Mutating a minibinder against a streptococcal transporter ATPase

The target is the ATPase component of an ABC-type multidrug transport system from Streptococcus.

Target sequence: MFIKVNNLGYSYNGKSILSNITFGIDRGEVVAIVGKNGSGKTTLFNCLQGIYTDYSGESIVLNSNSKDRASDLLKKIGVQFQTNKFFNKIKICELFEFIGALYNISLSKKEICELLEKVSLKEAYDSYISDLSGGQQQRIALALSMINDPEIIFFDEPTLGLDIQTRKELWNIIKGYKKNGKTILLTTHYINEIIDVCDRLIIIYQGKIAYDDSVENAFNSLPYSHKIVFDYSLAGIDKDYLQSNISKYFSENEFRFMDEELLIFFNDYEKTLTTLSRLCDKEKIELRGVSISEMDLEDMFLIITGGNIHA

Starting binder: MEEKKIEFLLKLVEEMKEEGIPFSHPLFIRFYLLISSKELREKIKKKFKEKYPEDFEEFEKLFKLFKR

This is the structural model for those sequences.
Amino acid sequence: MFIKVNNLGYSYNGKSILSNITFGIDRGEVVAIVGKNGSGKTTLFNCLQGIYTDYSGESIVLNSNSKDRASDLLKKIGVQFQTNKFFNKIKICELFEFIGALYNISLSKKEICELLEKVSLKEAYDSYISDLSGGQQQRIALALSMINDPEIIFFDEPTLGLDIQTRKELWNIIKGYKKNGKTILLTTHYINEIIDVCDRLIIIYQGKIAYDDSVENAFNSLPYSHKIVFDYSLAGIDKDYLQSNISKYFSENEFRFMDEELLIFFNDYEKTLTTLSRLCDKEKIELRGVSISEMDLEDMFLIITGGNIHA
Amino acid sequence: MEEKKIEFLLKLVEEMKEEGIPFSHPLFIRFYLLISSKELREKIKKKFKEKYPEDFEEFEKLFKLFKR
């Protein structure tokens, strides 16, 4: 087992950030860690990496306690850096040389060019980070994370803020790392990236593990695959009236009220649309402002965590 | 190799000060922790104290609890 976490807890200024975190990760697994901002994802990464050591419980990475900050452990870990805030006054080739030196690796021009070529940026050798687009900066960050040929790689929102085509290109590079047998922990909020790349899904909610299973089981075991979004305010319907009557037609776990919308989760189109039509007919509601879509990651959070988003 | 590590960390500290980024930033901590030599770490502390004496207390607090 490459990572073993047992009853890990972390507090900052008296506020609990993580509690009772327990999980294990095997060699070659690609694991998505998901949760809302402030749920503890980055704190967990910092504990595993030995950045934070004042946690309770146990974190064992590559047979070393994270608290020990063993040099040989730290040199086997790859981390994506945010380069857009740093290194503006250093050439890319110099940055590779400097980071290589931290790992006791003297990178030649040929070796730096090979790393850059794997992310399709060989021509950036003499460039500055500030000369690059956001997508190109993220490609540099991926290349930097591989200087030490790590056994475990941490990616924190590696494609955040990029257009869909650029995200696909970066994820293809990450898939290459998976194919080479790397163990990867990553965060993302893009469901297609999780489905396409990851083997396992761990959901953190309010500093605790809310879910831990394979990606296949996570998506196959969801009770619903689709949702109806009903804008009842567009239809001119009072929310309280609809709330008072909806449970006559749908189970409590099949619907959720969100601001000015009603969400109805379902699998069976015919059954659900018939039930909705009957609700509207019997309660004299005009059926308008309705759309149907597949579930997204926020919908999964609502269902798996039982989270309340209403005010 | 040692001088390159010192040069890099000092350049990084300069940029962090210019951008108002605290020395508790995980990236700085990680890079400092990669330096396994006690002798080299003491050289870096000395140069940091010379160049940024007003920030040395923050730096020292951060790292005295990280090494046994």
């Amino acid at each position: 087992m490459f990572i073993k976490v047992n009853n890990l807890g972390y507090s900052y200024n008296g506020k609990s950030i993580l509690s009772n975190i327990t999980f294990g990760i095997d060699r070659g697994e690609v694991v998505a860690i998901v949760g809302k901002n402030g749920s503890g994802k980055t704190t967990l990464f910092n504990c595993l990496q030995g950045i934070y050591t004042d946690y309770s419980g146990e974190s064992i990475v590559l047979n070393s306690n994270s608290k020990d900050r063993a040099s040989d452990l730290l040199k086997k870990i790859g981390v994506q850096f945010q380069t857009n805030k740093f290194f503006n006054k250093i050439k890319i080739c110099e940055l590779f040389e400097f980071i290589g030196a931290l790992y006791n690796i003297s990178l030649s021009k040929k070796e730096i060019c090979e790393l850059l070529e794997k992310v399709s940026l060989k021509e950036a050798y003499d460039s500055y980070i500030s000369d690059l687009s956001g997508g190109q900066q993220q490609r540099i960050a991926l290349a930097l994370s591989m200087i030490n040929d790590p056994e475990i790689i941490f990616f924190d929102e590696p494609t955040l803020g990029l257009d869909i085509q650029t995200r696909k290109e970066l994820w293809n590079i990450i898939k290459g790392y998976k194919k080479n047998g790397k163990t990867i922990l990553l965060t993302t909020h893009y469901i297609n990236e999780i489905i396409d790349v990851c083997d396992r899904l761990i959901i953190i909610y309010q500093g605790k593990i809310a879910y831990d299973d394979s990606v296949e089981n996570a998506f196959n075991s969801l009770p619903y695959s689709h949702k109806i979004v009903f804008d009842y305010s567009l239809a001119g319907i009072d929310k309280d009236y609809l709330q008072s009557n909806i449970s006559k037609y749908f189970s409590e776990n099949e619907f959720r009220f969100m601001d000015e919308e009603l969400l109805i989760f379902f699998n069976d189109y015919e059954k659900t649309l018939t039930t909705l039509s009957r609700l509207c007919d019997k309660e004299k509601i005009e059926l308008r402002g309705v759309s149907i879509s597949e579930m997204d990651l926020e919908d999964m959070f609502l269902i798996i965590t039982g989270g309340n988003i209403h005010a | 190799m040692e001088e390159k590590k010192i040069e890099f960390l000092l350049k990084l500290v300069e940029e962090m000060k210019e951008e108002g980024i605290p020395f508790s930033h995980p990236l700085f901590i990680r890079f400092y922790l990669l330096i396994s030599s006690k002798e080299l770490r003491e050289k870096i502390k000395k140069k940091f104290k010379e160049k940024y004496p007003e920030d040395f207390e923050e730096f020292e607090k951060l790292f005295k609890l990280f090494k046994r």

All structures and outcomes here are computed rather than measured.

Q: Is the binder mutant Leu12Lys/Phe66Glu predicted to bind better or worse than the starting design?

A: Far worse. Leu12 packs against target Phe86 and Phe87, whereas lysine only grazes target Ile90. Glu66 loses phenylalanine's hold on target Arg69, and the binder shifts. Putting charges in place of hydrophobic contacts is probably costly. The starting design remains the parent sequence, the best so far and the basis for the next mutant.

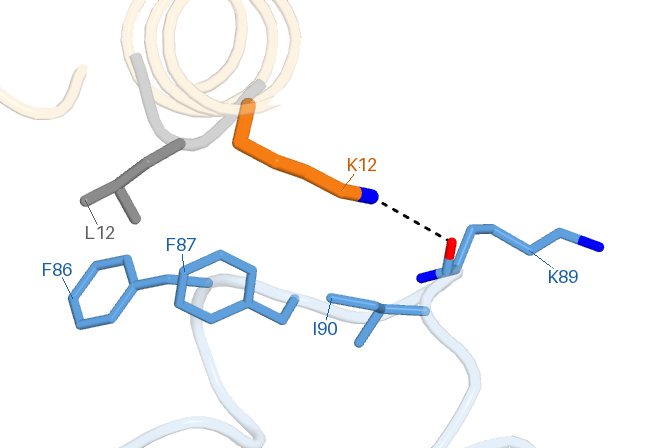
Leu12Lys near target Phe86, Phe87 and Ile90, with the old side chain gray, the new one orange and target residues blue. These views use one predicted model apiece and draw its polar contacts as dashes; the discussion ignores those that don't recur across predictions.

Q: Does Lys5Tyr/Ile21Val make the binder stick better?

A: No, predicted binding falls sharply. Lys5, in the first helix, touches target Ala101 and Leu102 and hydrogen bonds to Asn104, while tyrosine keeps only Ala101. Val21 still meets target Phe86, making position 5 the likelier cause.

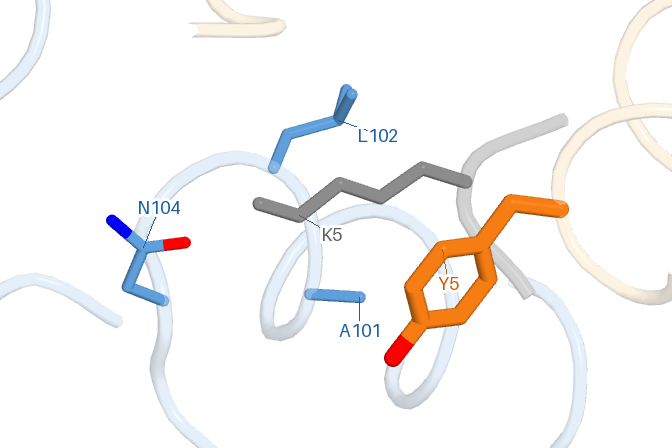
Lys5Tyr beside target Ala101, Leu102 and Asn104.

Q: Should Glu7Asn/Phe8Ser/Leu34Phe be avoided?

A: Yes, predicted binding drops steeply, and no reliable bound arrangement emerges. In the parent sequence, Glu7 touches target Phe98, Phe8 fits among Phe87, Leu95, Phe98 and Leu102, and Leu34 meets Leu74, Leu102 and Tyr103. Serine might leave a cavity and Phe34 might crowd its site, but the effects cannot be separated.

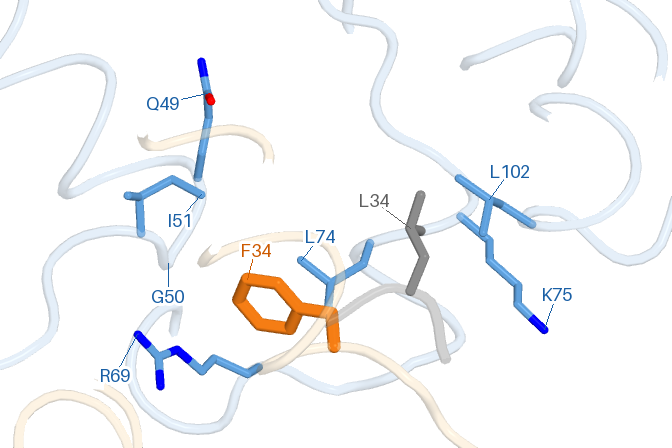
Leu34Phe overlaid on the parent sequence's pose, near target Arg69, Leu74 and Leu102.

Q: Say we engineer in Phe31His/Ser36Asp. Gain, loss or no real change?

A: No real change is predicted. In the second helix, His31 keeps target Phe81 and Leu102 but gives up Phe87 and Ile99. Asp36 turns a marginal loop contact into a salt bridge with target Lys75. The two may offset each other, and neither is kept.

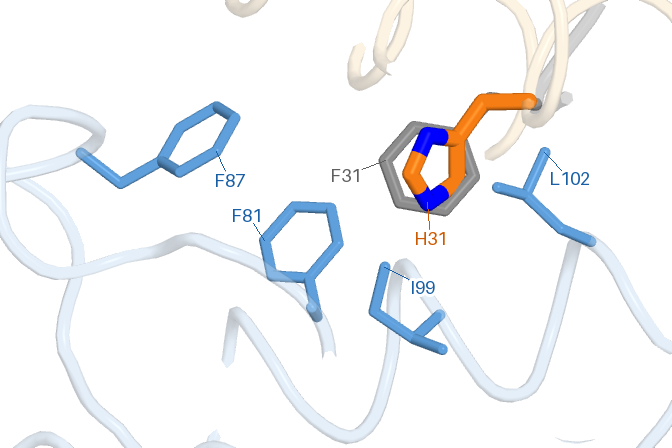
Phe31His among target Phe81, Phe87, Ile99 and Leu102.

Q: Would Met1Leu/Leu27Thr/Ile35Val bind better or worse than the parent sequence?

A: Neither, the prediction is about the same. Leu1 adds target Asn104 to methionine's contacts with Ala101 and Ser106. The smaller Thr27 retains target Phe86 but loses Phe81 and Phe87, and position 35 stays peripheral. The parent sequence stands.

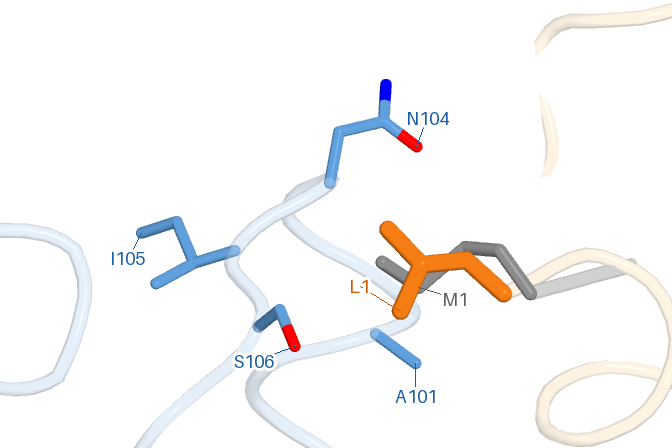
Met1Leu beside target Ala101, Asn104 and Ser106.

Q: Does Lys5Leu/His25Phe help the binder hold on?

A: No, it weakens predicted binding. Leu5 packs on target Phe98 and Leu102 but cannot make lysine's hydrogen bond to Asn104. Phe25 keeps histidine's contact with target Phe86 and adds Gln82. Extra hydrophobic surface apparently does not compensate.

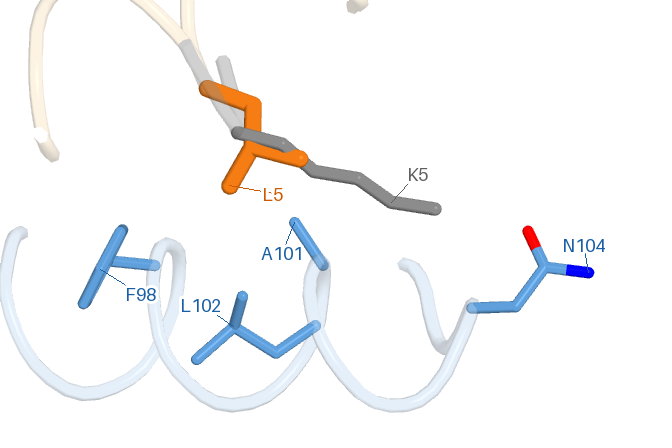
Lys5Leu near target Phe98, Leu102 and Asn104.

Q: Is Met1Leu/Ser36Asp one to avoid?

A: No, it boosts predicted binding and becomes the parent sequence. Leu1 again reaches target Asn104. Where serine barely made contact, Asp36 hydrogen bonds to target Ser71 and pairs with the positive Lys75. Both appeared earlier in neutral mutants, so their companions there may have masked a benefit, or the two may work best together.

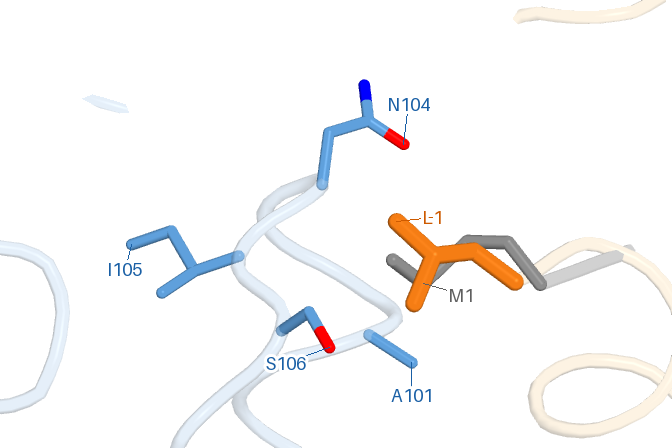
Met1Leu with target Ala101, Asn104, Ile105 and Ser106.

Q: Suppose we add Lys4Ile/Glu7Asp/Ile35Leu. Gain, loss or no change?

A: A predicted loss. Ile4 trades a salt bridge with target Glu97 for packing on Phe98, while the shorter Asp7 no longer reaches Phe98. Binder Lys11 loses that ring too, and Leu35 remains marginal. Looser packing along the first helix may be responsible.

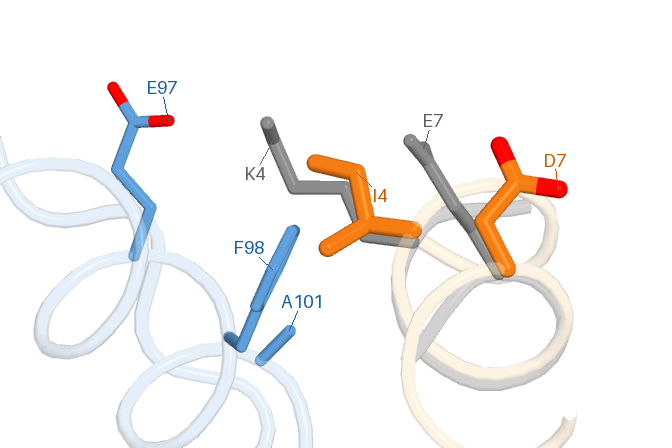
Lys4Ile and Glu7Asp near target Glu97, Phe98 and Ala101.

Q: Is Lys4Leu/Phe8Tyr/Phe31His a better or worse choice to order?

A: Better, with improved predicted binding, and all three carry forward. Leu4 also exchanges the target Glu97 salt bridge for Phe98, so that bridge seems dispensable. Tyr8 keeps an aromatic ring against target Phe87, Phe98, Ile99 and Leu102, though it loses Ile90 and Leu95. His31 retains only target Leu102, while binder Arg30 gains Phe81. These contacts do not clearly explain the gain.

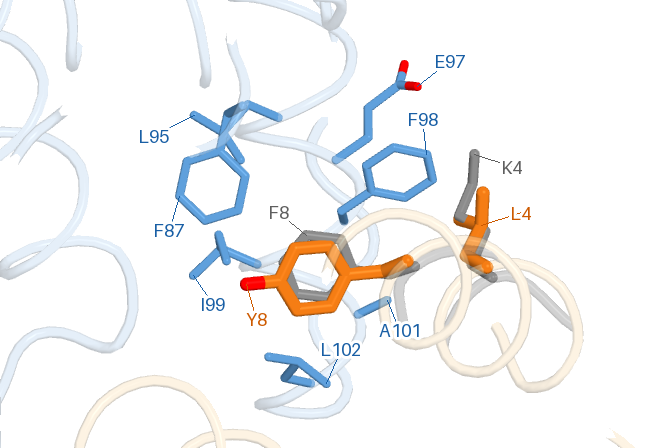
Phe8Tyr and Lys4Leu beside target Phe87, Phe98, Ala101 and Leu102.

Q: Does Glu15Ser/Leu40Val/Phe66Leu tighten the interaction?

A: Yes, predicted binding improves, making this the parent sequence. Glu15 touches target Phe87 and bonds to the Asn88 backbone, whereas Ser15 packs on Phe86 and bonds to its backbone. A short hydroxyl side chain may suit this close approach. Leu66 restores a backbone hydrogen bond to target Arg69 that had faded, and binder Asp36 gains one to Asn104. Position 40 stays off the interface. No single mutation can be credited.

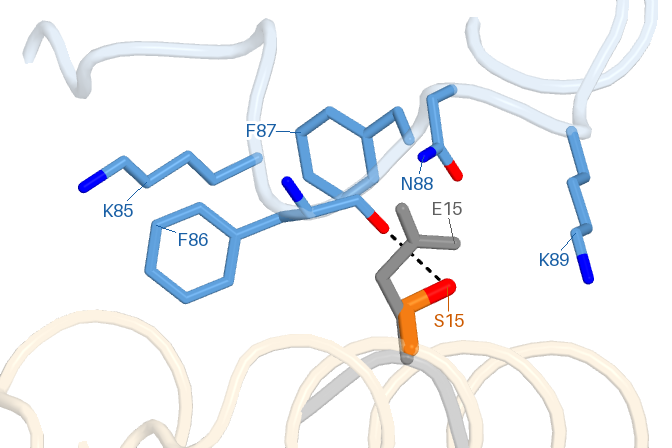
Glu15Ser along the target loop from Lys85 to Lys89.

Q: Should we steer clear of Leu4Tyr/Glu7Val?

A: Not necessarily. It is predicted to be neutral, and is not kept. Tyr4 holds target Phe98 while swapping Ala101 for Glu97, and Val7 touches Phe98 as glutamate does. Covering that ring may matter more than which side chains do it.

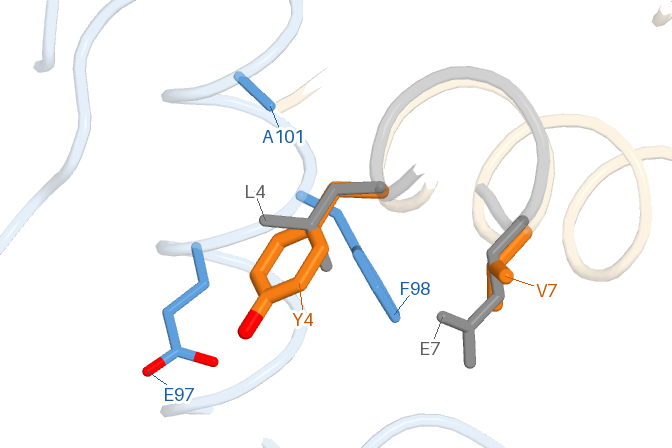
Leu4Tyr and Glu7Val around target Glu97, Phe98 and Ala101.

Q: Say we introduce Glu19Asn/Phe23Tyr/Leu27Thr. What happens to binding?

A: No real change is expected, so the parent sequence stays. Asn19 loosens the contact with target Lys85, and position 23 has no steady partner either way. Thr27 loses target Phe87 but keeps Phe81 and Phe86, again suggesting that threonine is tolerated.

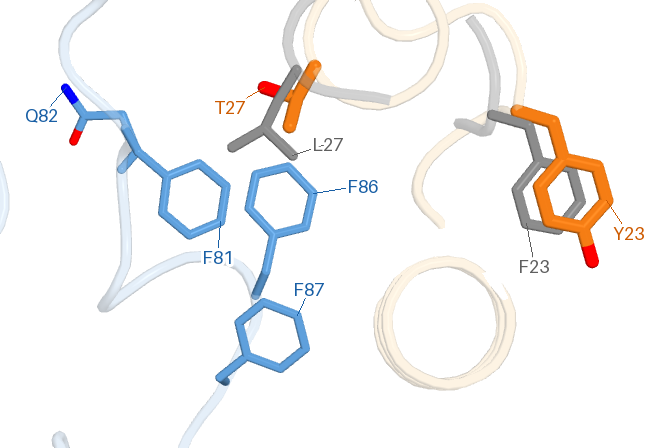
Leu27Thr and Phe23Tyr near target Phe81, Phe86 and Phe87.

Q: How does Lys5Leu/Asp36Glu compare with the parent sequence?

A: Worse, as predicted binding drops. Leu5 preserves packing on target Ala101 and Leu102, and the longer Glu36 still bonds to Ser71 and Lys75. Both lose their hydrogen bonds to target Asn104, a plausible shared cause.

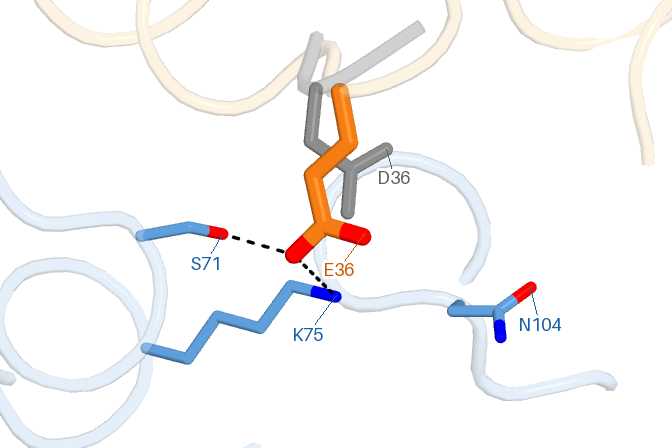
Asp36Glu with target Ser71, Lys75 and Asn104.

Q: Does Met16Val/His25Phe/Leu27Val give a better grip?

A: No, modelled binding weakens. Val16 still touches target Phe86, but Phe25 loses it, and Val27 loses Phe81, Phe86 and Phe87. Binder Arg30 also gives up its bonds to the target backbone at Leu74 and Ile77. Since similarly sized threonine is tolerated at 27, size alone is an unlikely explanation.

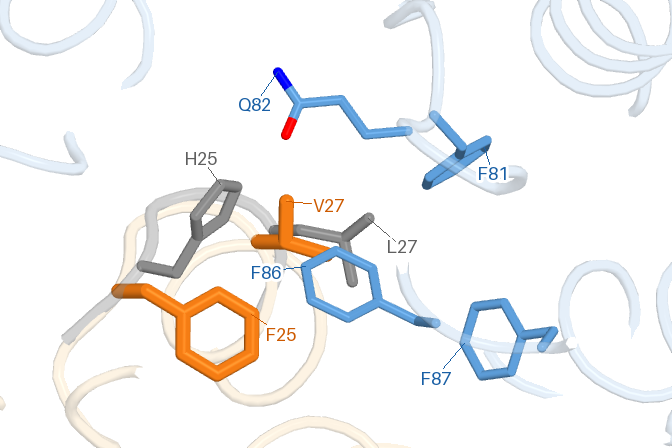
Leu27Val and His25Phe near target Phe81, Phe86 and Phe87.

Q: Is there reason to avoid Leu9Met/Glu19Asn/Lys67Glu?

A: Not particularly. Predicted binding stays about level, and the parent sequence is retained. Positions 9 and 67 have no steady target contact before or after. Asn19 replaces packing on target Lys85 with a hydrogen bond to its backbone, apparently an even trade.

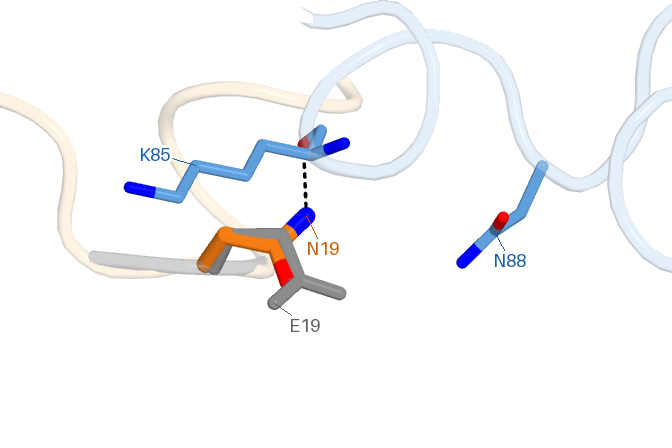
Glu19Asn beside target Lys85 and Asn88.

The best design carries Met1Leu/Lys4Leu/Phe8Tyr/Glu15Ser/Phe31His/Ser36Asp/Leu40Val/Phe66Leu. It is predicted to bind far better than the starting design, with a confidently modelled interface.

Final binder: LEELKIEYLLKLVESMKEEGIPFSHPLFIRHYLLIDSKEVREKIKKKFKEKYPEDFEEFEKLFKLLKR

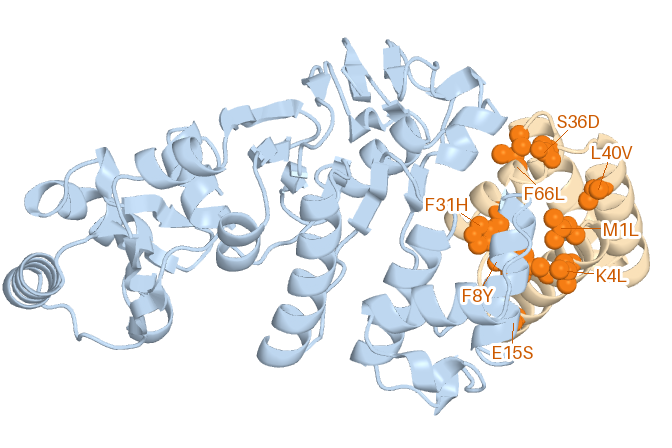
The final complex, with the target pale blue, the binder pale orange and side chains that differ from the start as orange spheres.

The predictions favor a binder that covers the target's hydrophobic patch at Phe86, Phe87, Phe98 and Leu102. That means an aromatic residue at binder position 8, leucine at 12 and 34, and a side chain able to reach Phe98 at 4 and 7. Position 27 accepts leucine or threonine, and 31 accepts histidine. Leucine also suits positions 1 and 66.

Around that patch, they favor well-placed polar groups: binder Lys5 for target Asn104, Ser15 for the Phe86 backbone, Arg30 for Tyr103 and the backbone of Leu74 and Ile77, and Asp36 for Ser71, Lys75 and Asn104.

They disfavor mutants that replace Lys5, put charges at 12 and 66, shrink 7 or 8 to short polar residues, place phenylalanine at 25 or lengthen Asp36. Every mutation was tried alongside others, so these preferences remain inferences.